# An antibody Fv against the ADAM2 disintegrin domain

The target is the disintegrin domain of human disintegrin and metalloproteinase domain-containing protein 2 (ADAM2): QAVCGNAKLEAGEECDCGTEQDCALIGETCCDIATCRFKAGSNCAEGPCCENCLFMSKERMCRPSFEECDLPEYCNGSSASCPENHYVQT

The starting antibody Fv is: VH: EVQLVQSGAEVKKPGASVKVSCKASGYTFARLSIHWVRQAPGQGLEWIGYIYPGIDFTTYRRKFQGRVTMTADTSTSTVYMELSSLRSEDTAVYYCARQRQNGPIFDYWGQGTLVTVSS VL: DVQVTQSPSSLSASVGDRVTITCRSSQSLLYSNGKNLLSWYLHKPGKAPQLLIYEASNRASGVPDRFSGSGSGTDFTLTISSLQPEDFATYYCQQSYNQPYTFGQGTKVEIK

The predicted pose of the binder on its target:
């Protein structure tokens, strides 16, 4: 059962920064703490590809290349998470 | 209680490097980016870049690209900023600052670290 | 780069005065989600900067209500409704619309 306000993102919640005090501690402003849904005009609250309550564009790198066959990863404009690592196959 | 505690003042010669630490406490370290901002004597605040410790991702302002490196140690909740090839104009107070979850709004700052570059 | 410019660069005022500082951006800071991405900070000598206002008009936790922010797009204002002795400081606006994130040149408020 999903519980809004327990700082765990559960089924039926878009965001959950915890109690009012928990949300204040991290400066959460994208999440409606009473409903655990994004406030109007927001589509994310946290993650490497979330900034100013919106998904970062495809131009924003979220993981650099570490090896010669490793490709950098970029935000995809539709997720707060950095996409999975991709390698160049030979 | 959120705190950012920085390492002490440094005096360096031109051409050297300096590494400043910033220990964070009172929140989940990996969750929020830490930015570095400096203030040269008589000047305003200048953003240098940030590190997102959760995935060890960094972004640097173009003028510092190639001279600055930021790293994080999650076991000690500490961020480091290293600035190389120091010049006299790098003399400044260097601050670390915590970003709020939703964007680059800096709600907690370290006490500042004076770096003096002189012959 | 997005530039923000403050006016005035300095001012002198007496305790109890209403103080107004402006910040003008080289481009609109109104983001696609309806938020104005402009913050205000207070900085006293020997201390870390302190967040006062974020998203143009929201007071940060613990900031007295004599501080208020207003404006949209390119023009923003910080107002101190009744200046107190502890408000003598340098004030900075900061844009968070695009990297590099930039600060205004500062406004030094001196008590007369």
């Amino acid at each position: 059962q999903a519980v809004c306000g327990n700082a765990k993102l559960e089924a039926g919640e878009e965001c959950d920064c915890g109690t009012e005090q928990d949300c204040a501690l991290i400066g959460e402003t994208c999440c409606d703490i009473a409903t655990c849904r994004f406030k109007a005009g927001s589509n994310c609250a946290e993650g490497p590809c979330c900034e100013n309550c919106l998904f970062m564009s495809k131009e924003r790198m979220c993981r650099p290349s570490f090896e010669e066959c490793d490709l950098p990863e970029y935000c995809n404009g539709s997720s707060a998470s950095c996409p999975e690592n991709h390698y160049v196959q030979t | 209680e959120v705190q950012l505690v920085q390492s002490g003042a440094e005096v360096k010669k031109p051409g050297a490097s300096v590494k400043v630490s910033c220990k964070a406490s009172g929140y989940t370290f990996a969750r929020l980016s830490i930015h570095w901002v400096r203030q040269a004597p008589g000047q305003g605040l200048e953003w240098i870049g940030y590190i997102y410790p959760g995935i060890d991702f960094t972004t640097y302002r173009r003028k510092f690209q190639g001279r600055v490196t930021m790293t994080a140690d999650t076991s000690t909740s500490t961020v480091y900023m290293e600035l190389s090839s120091l010049r006299s104009e790098d003399t400044a107070v260097y601050y670390c600052a915590r970003q709020r979850q939703n964007g680059p709004i800096f709600d907690y700052w370290g006490q500042g670290t004076l770096v003096t570059v002189s012959s | 780069d997005v530039q923000v410019t403050q006016s005035p660069s300095s001012l002198s005022a007496s305790v109890g005065d209403r103080v107004t500082i402006t910040c003008r951006s080289s481009q609109s800071l109104l983001y696609s989600n309806g938020k104005n991405l402009l913050s205000w900070y207070l900085h006293k000598p020997g201390k870390a900067p302190q967040l006062l206002i974020y998203e143009a008009s929201n007071r940060a936790s613990g900031v007295p209500d004599r501080f208020s922010g207003s404006g949209s797009g390119t023009d923003f204002t910080l107002t101190i409704s009744s200046l107190q002795p502890e408000d003598f400081a340098t004030y900075y606006c900061q844009q968070s619309y695009n990297q590099p994130y930039t600060f205004g040149q500062g406004t030094k408020v001196e008590i007369k």

The site is mostly loops. Target L25 and I26 form a hydrophobic spot on a helix, followed by G27 to C30. Another stretch runs from A45 through P48 to N52 and C53, and a further one from F55 to F66. Acidic residues, including E28, E46 and E59, dot the surface.

All structures and binding effects here are computed, not measured in a laboratory. Numbering is sequential along each chain and follows no antibody convention. Each mutant is built on the running best and compared with it.

## Around the combining site

The starting design has no reliably predicted position on the target, so there are no initial contacts to reason from.

Predicted binding after light-chain Y101T, in CDR-L3, is on par with that of the running best. A small polar side chain replaces the aromatic ring, and the Fv's placement stays uncertain.

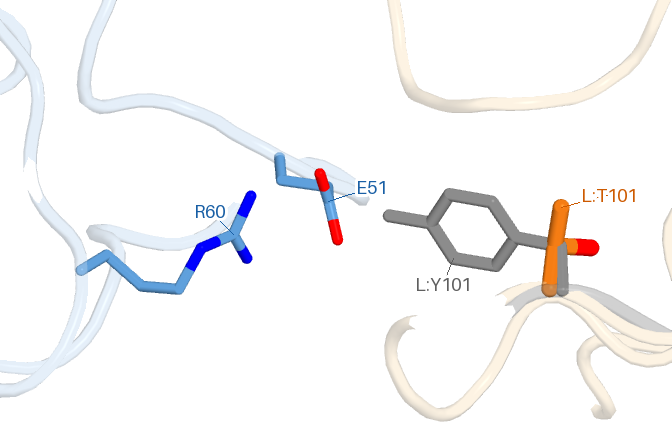
Light-chain Y101T, with the old side chain in gray, the new one in orange, and target E51 and R60 in blue. Here and below, any dashes link polar atoms that lie close in one sampled model; the text counts only contacts that most of the models share.

Heavy-chain Y52F, in CDR-H2, is expected to leave affinity about where it is. The ring stays and the hydroxyl goes, but without a settled pose we cannot assign a role to either.

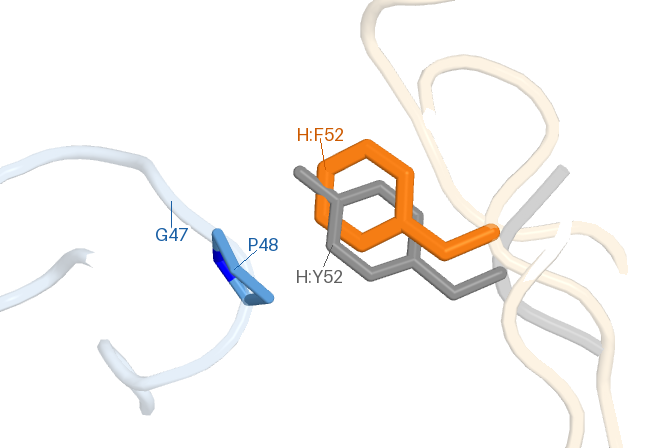
Heavy-chain Y52F with target G47 and P48.

Light-chain N33L, in CDR-L1, is predicted to leave binding essentially unchanged. Trading an amide for a similarly sized hydrophobic group leaves the docking unresolved.

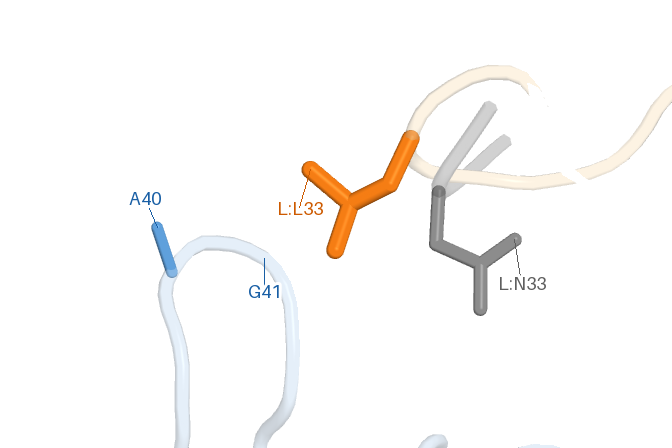
Light-chain N33L with target A40 and G41, the old binder overlaid on the new pose.

Grafting heavy-chain R98D onto the running best loosens its modelled grip. This shortens the side chain and reverses the charge at the base of CDR-H3. An added carboxylate may suit an acidic target poorly, though neither version offers dependable contacts to support that.

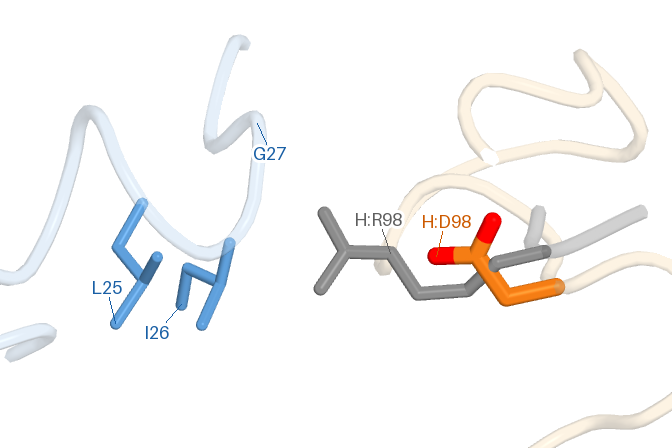
Heavy-chain R98D with target L25, I26 and G27.

Heavy-chain G103Y, compared with the running best, is predicted to preserve affinity. A large ring replaces a flexible glycine in CDR-H3, and still no clear binding mode emerges.

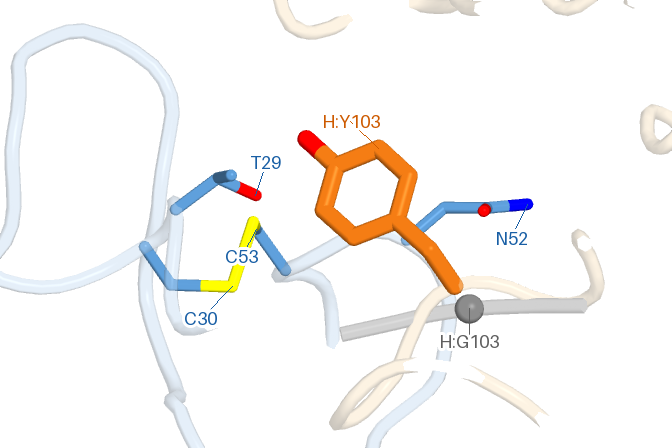
Heavy-chain G103Y with target T29, C30, N52 and C53.

Computed binding after light-chain E55D, in CDR-L2, roughly matches that of the running best. The charge survives on a shorter side chain, and the pose remains in doubt. The starting design is still the running best.

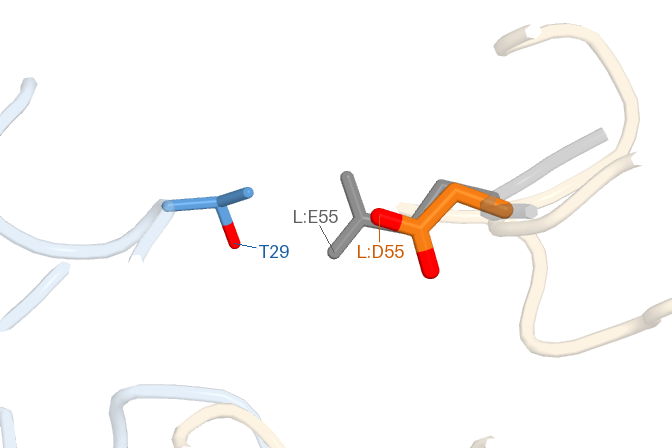
Light-chain E55D with target T29.

Heavy-chain G103L is expected to raise affinity greatly, and it becomes the running best. The Fv now takes up a defined position, yet the leucine only grazes target N52, too little to explain the gain. Perhaps it favors a CDR-H3 shape that fits the site. Merely removing glycine's flexibility seems insufficient, since tyrosine does that too.

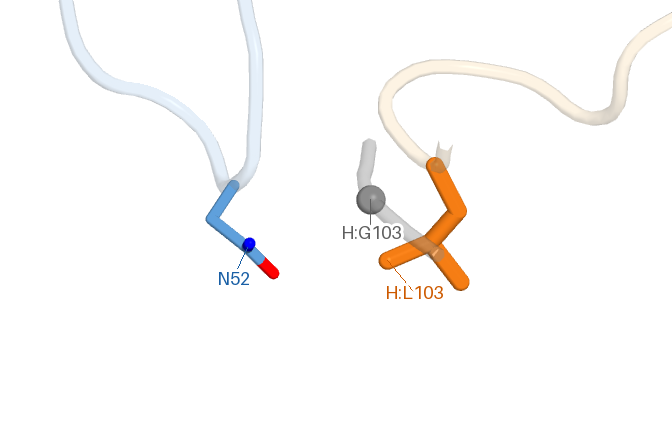
Heavy-chain G103L with target N52.

## The loops flanking CDR-H3

Light-chain Y31S, in CDR-L1, is predicted to make little difference to binding. Tyrosine lies against target M56 and E59 and hydrogen-bonds to S57, whereas serine only brushes E51 and R60. Elsewhere, heavy-chain R31 loses its salt bridge to target E28, while heavy-chain I55 and F57 pick up target Y87 and Q89 between them. Gains and losses may cancel, and the tyrosine stays.

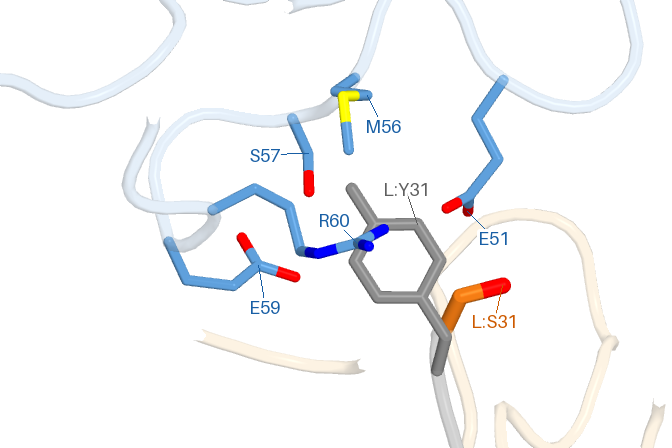
Light-chain Y31S with target E51, M56, S57, E59 and R60.

Putting light-chain E55T into the running best loosens its predicted grip severely. Glutamate hydrogen-bonds to target N52, and with threonine the Fv can no longer be placed reliably. The short, neutral side chain may be unable to replace that interaction. The earlier aspartate mutant cannot separate reach from charge, because its parent had no defined pose to lose.

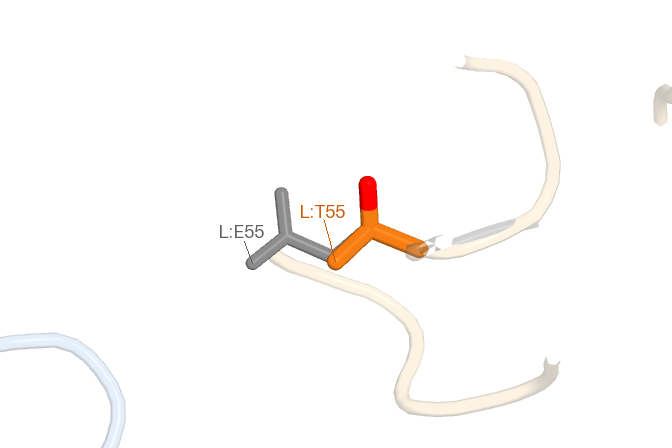
Light-chain E55T, the old binder overlaid on the new pose.

Heavy-chain L32Y, in CDR-H1, is predicted to reduce affinity sharply. Both side chains rest against target I26, but with tyrosine the Fv shifts. Heavy-chain Y27 leaves target I26, and heavy-chain R31 gives up the backbone of target D16 for T90. The ring is probably too bulky for the original arrangement, and leucine is retained.

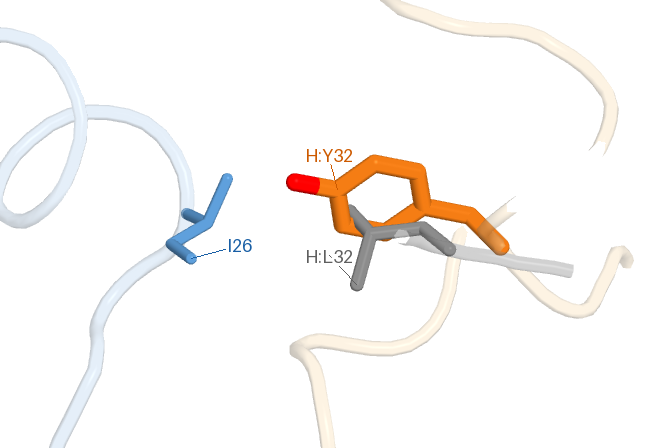
Heavy-chain L32Y with target I26.

## The tip of CDR-H3

Predicted binding after heavy-chain Q101R is better than that of the running best, and the mutation is carried forward. Glutamine already shares a backbone hydrogen bond with target I26 and also bonds to E28 and the A45 backbone. Arginine keeps the links to the target's backbone, extends the packing to G27, A45 and E46, and forms salt bridges with E28 and E46. A long cationic side chain appears to suit this acidic patch, even though heavy-chain R31 surrenders its own bridge to target E28.

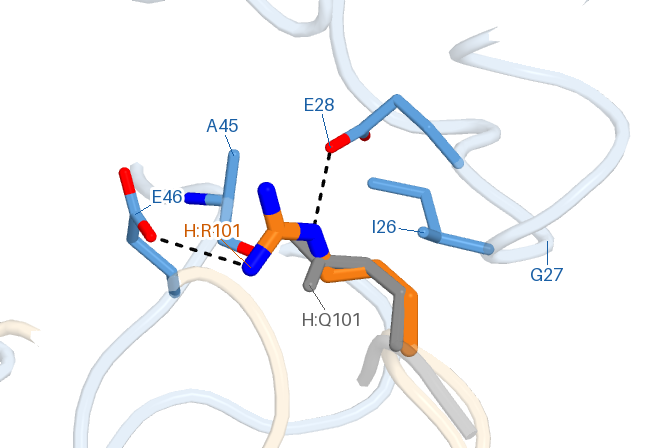
Heavy-chain Q101R with target I26, G27, E28, A45 and E46.

Heavy-chain N102I is expected to lower affinity, though with some doubt, and is left behind. Isoleucine keeps the contact with target C30 and the backbone hydrogen bond with N52, and adds packing against N52. Some new contacts form elsewhere, but the light chain loses hydrogen bonds to target N52, S57 and E59, which may outweigh them.

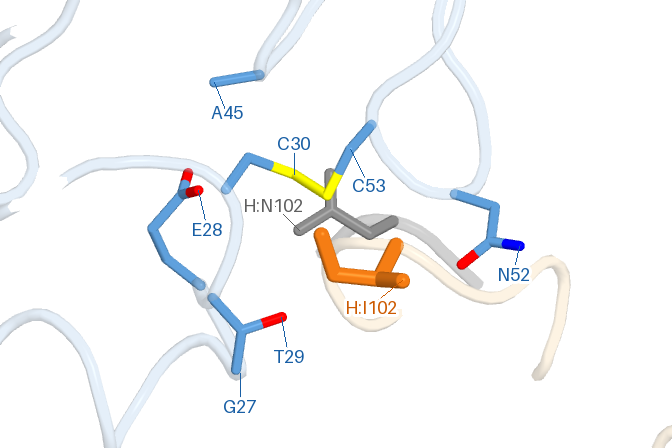
Heavy-chain N102I with nearby target residues, including C30, N52 and C53.

Heavy-chain N102G is predicted to weaken binding. The backbone bond to target N52 persists, but the contact with C30 disappears. Heavy-chain R100 also loses target G27, and light-chain N98 loses target M61. Together, the glycine and isoleucine mutants suggest a preference for a modest polar side chain, and asparagine remains.

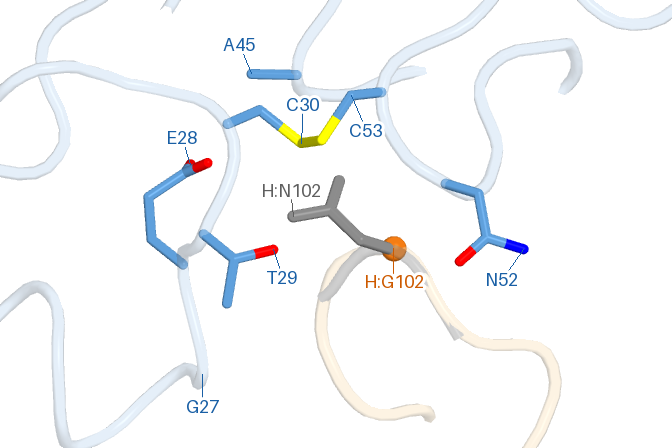
Heavy-chain N102G with nearby target residues, including G27, C30 and N52.

## CDR-H2 and CDR-L3

Grafting heavy-chain F57V, in CDR-H2, onto the running best greatly loosens its computed grip. Phenylalanine spans target P48 and C82, while valine meets P48 and C62 in a shifted pose. Heavy-chain Q65 comes away from target F66, and light-chain Y31 loses its bond to the backbone of target S57. The broad ring seems to help orient the Fv, and it is kept.

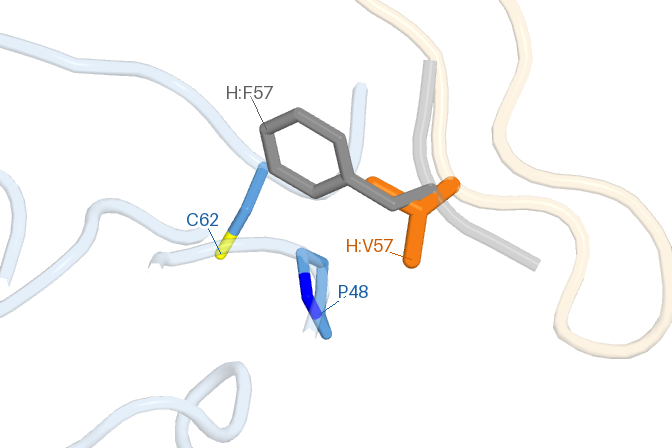
Heavy-chain F57V with target P48 and C62, the old binder overlaid on the new pose.

Light-chain Y97F, in CDR-L3, is predicted to enhance affinity slightly and joins the running best. Tyrosine hydrogen-bonds to target E59, whereas phenylalanine lies against E59 and R60, and both bond to R60 through their backbone. Light-chain Y31 loses a hydrogen bond to target S57. Packing along the aliphatic parts of target E59 and R60 may just repay the lost polar contacts.

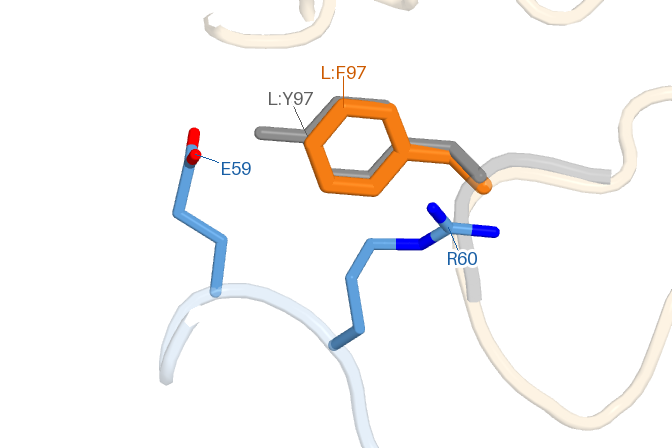
Light-chain Y97F with target E59 and R60.

## The whole interface

The best design overall carries heavy-chain G103L + heavy-chain Q101R + light-chain Y97F. It is predicted to bind far better than the start, with moderate confidence in the modelled interface.

Its sequence is: VH: EVQLVQSGAEVKKPGASVKVSCKASGYTFARLSIHWVRQAPGQGLEWIGYIYPGIDFTTYRRKFQGRVTMTADTSTSTVYMELSSLRSEDTAVYYCARQRRNLPIFDYWGQGTLVTVSS VL: DVQVTQSPSSLSASVGDRVTITCRSSQSLLYSNGKNLLSWYLHKPGKAPQLLIYEASNRASGVPDRFSGSGSGTDFTLTISSLQPEDFATYYCQQSFNQPYTFGQGTKVEIK

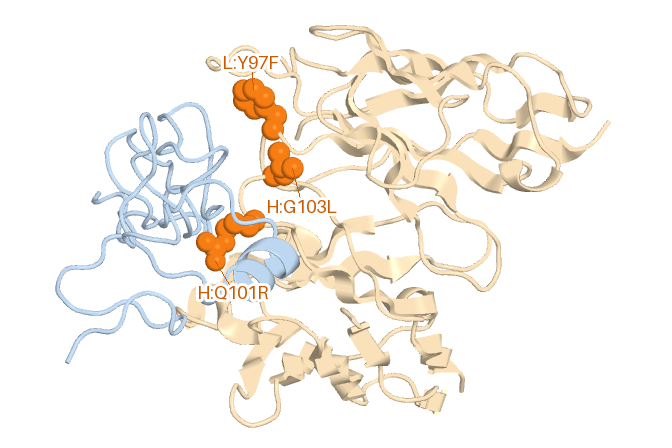
The final complex, with the target in pale blue, the binder in pale orange, and side chains that differ from the start as orange spheres.

The predictions favor an interface built around CDR-H3. Heavy-chain R101 supplies a long positive side chain for target E28 and E46, while the small polar heavy-chain N102 meets target C30 and the backbone at N52 and C53. Heavy-chain R98 bonds to the backbone of target L25, which may explain in hindsight why aspartate fares worse. At heavy-chain 103, leucine is favored over glycine or tyrosine despite making little direct contact.

Around that core, the models favor hydrophobic side chains of fitting size: heavy-chain Y27 and L32 against target I26, and heavy-chain I55 and F57 against target P48. Light-chain F97 offers a plain ring to target E59 and R60, and nearby light-chain 31 tolerates serine. Light-chain 55 is best left as glutamate, although its bond to target N52 is not evident in the final model.

The predictions argue against an acid at heavy-chain 98, a bulky ring at heavy-chain 32, a small side chain at heavy-chain 57, threonine at light-chain 55, and glycine or probably isoleucine at heavy-chain 102.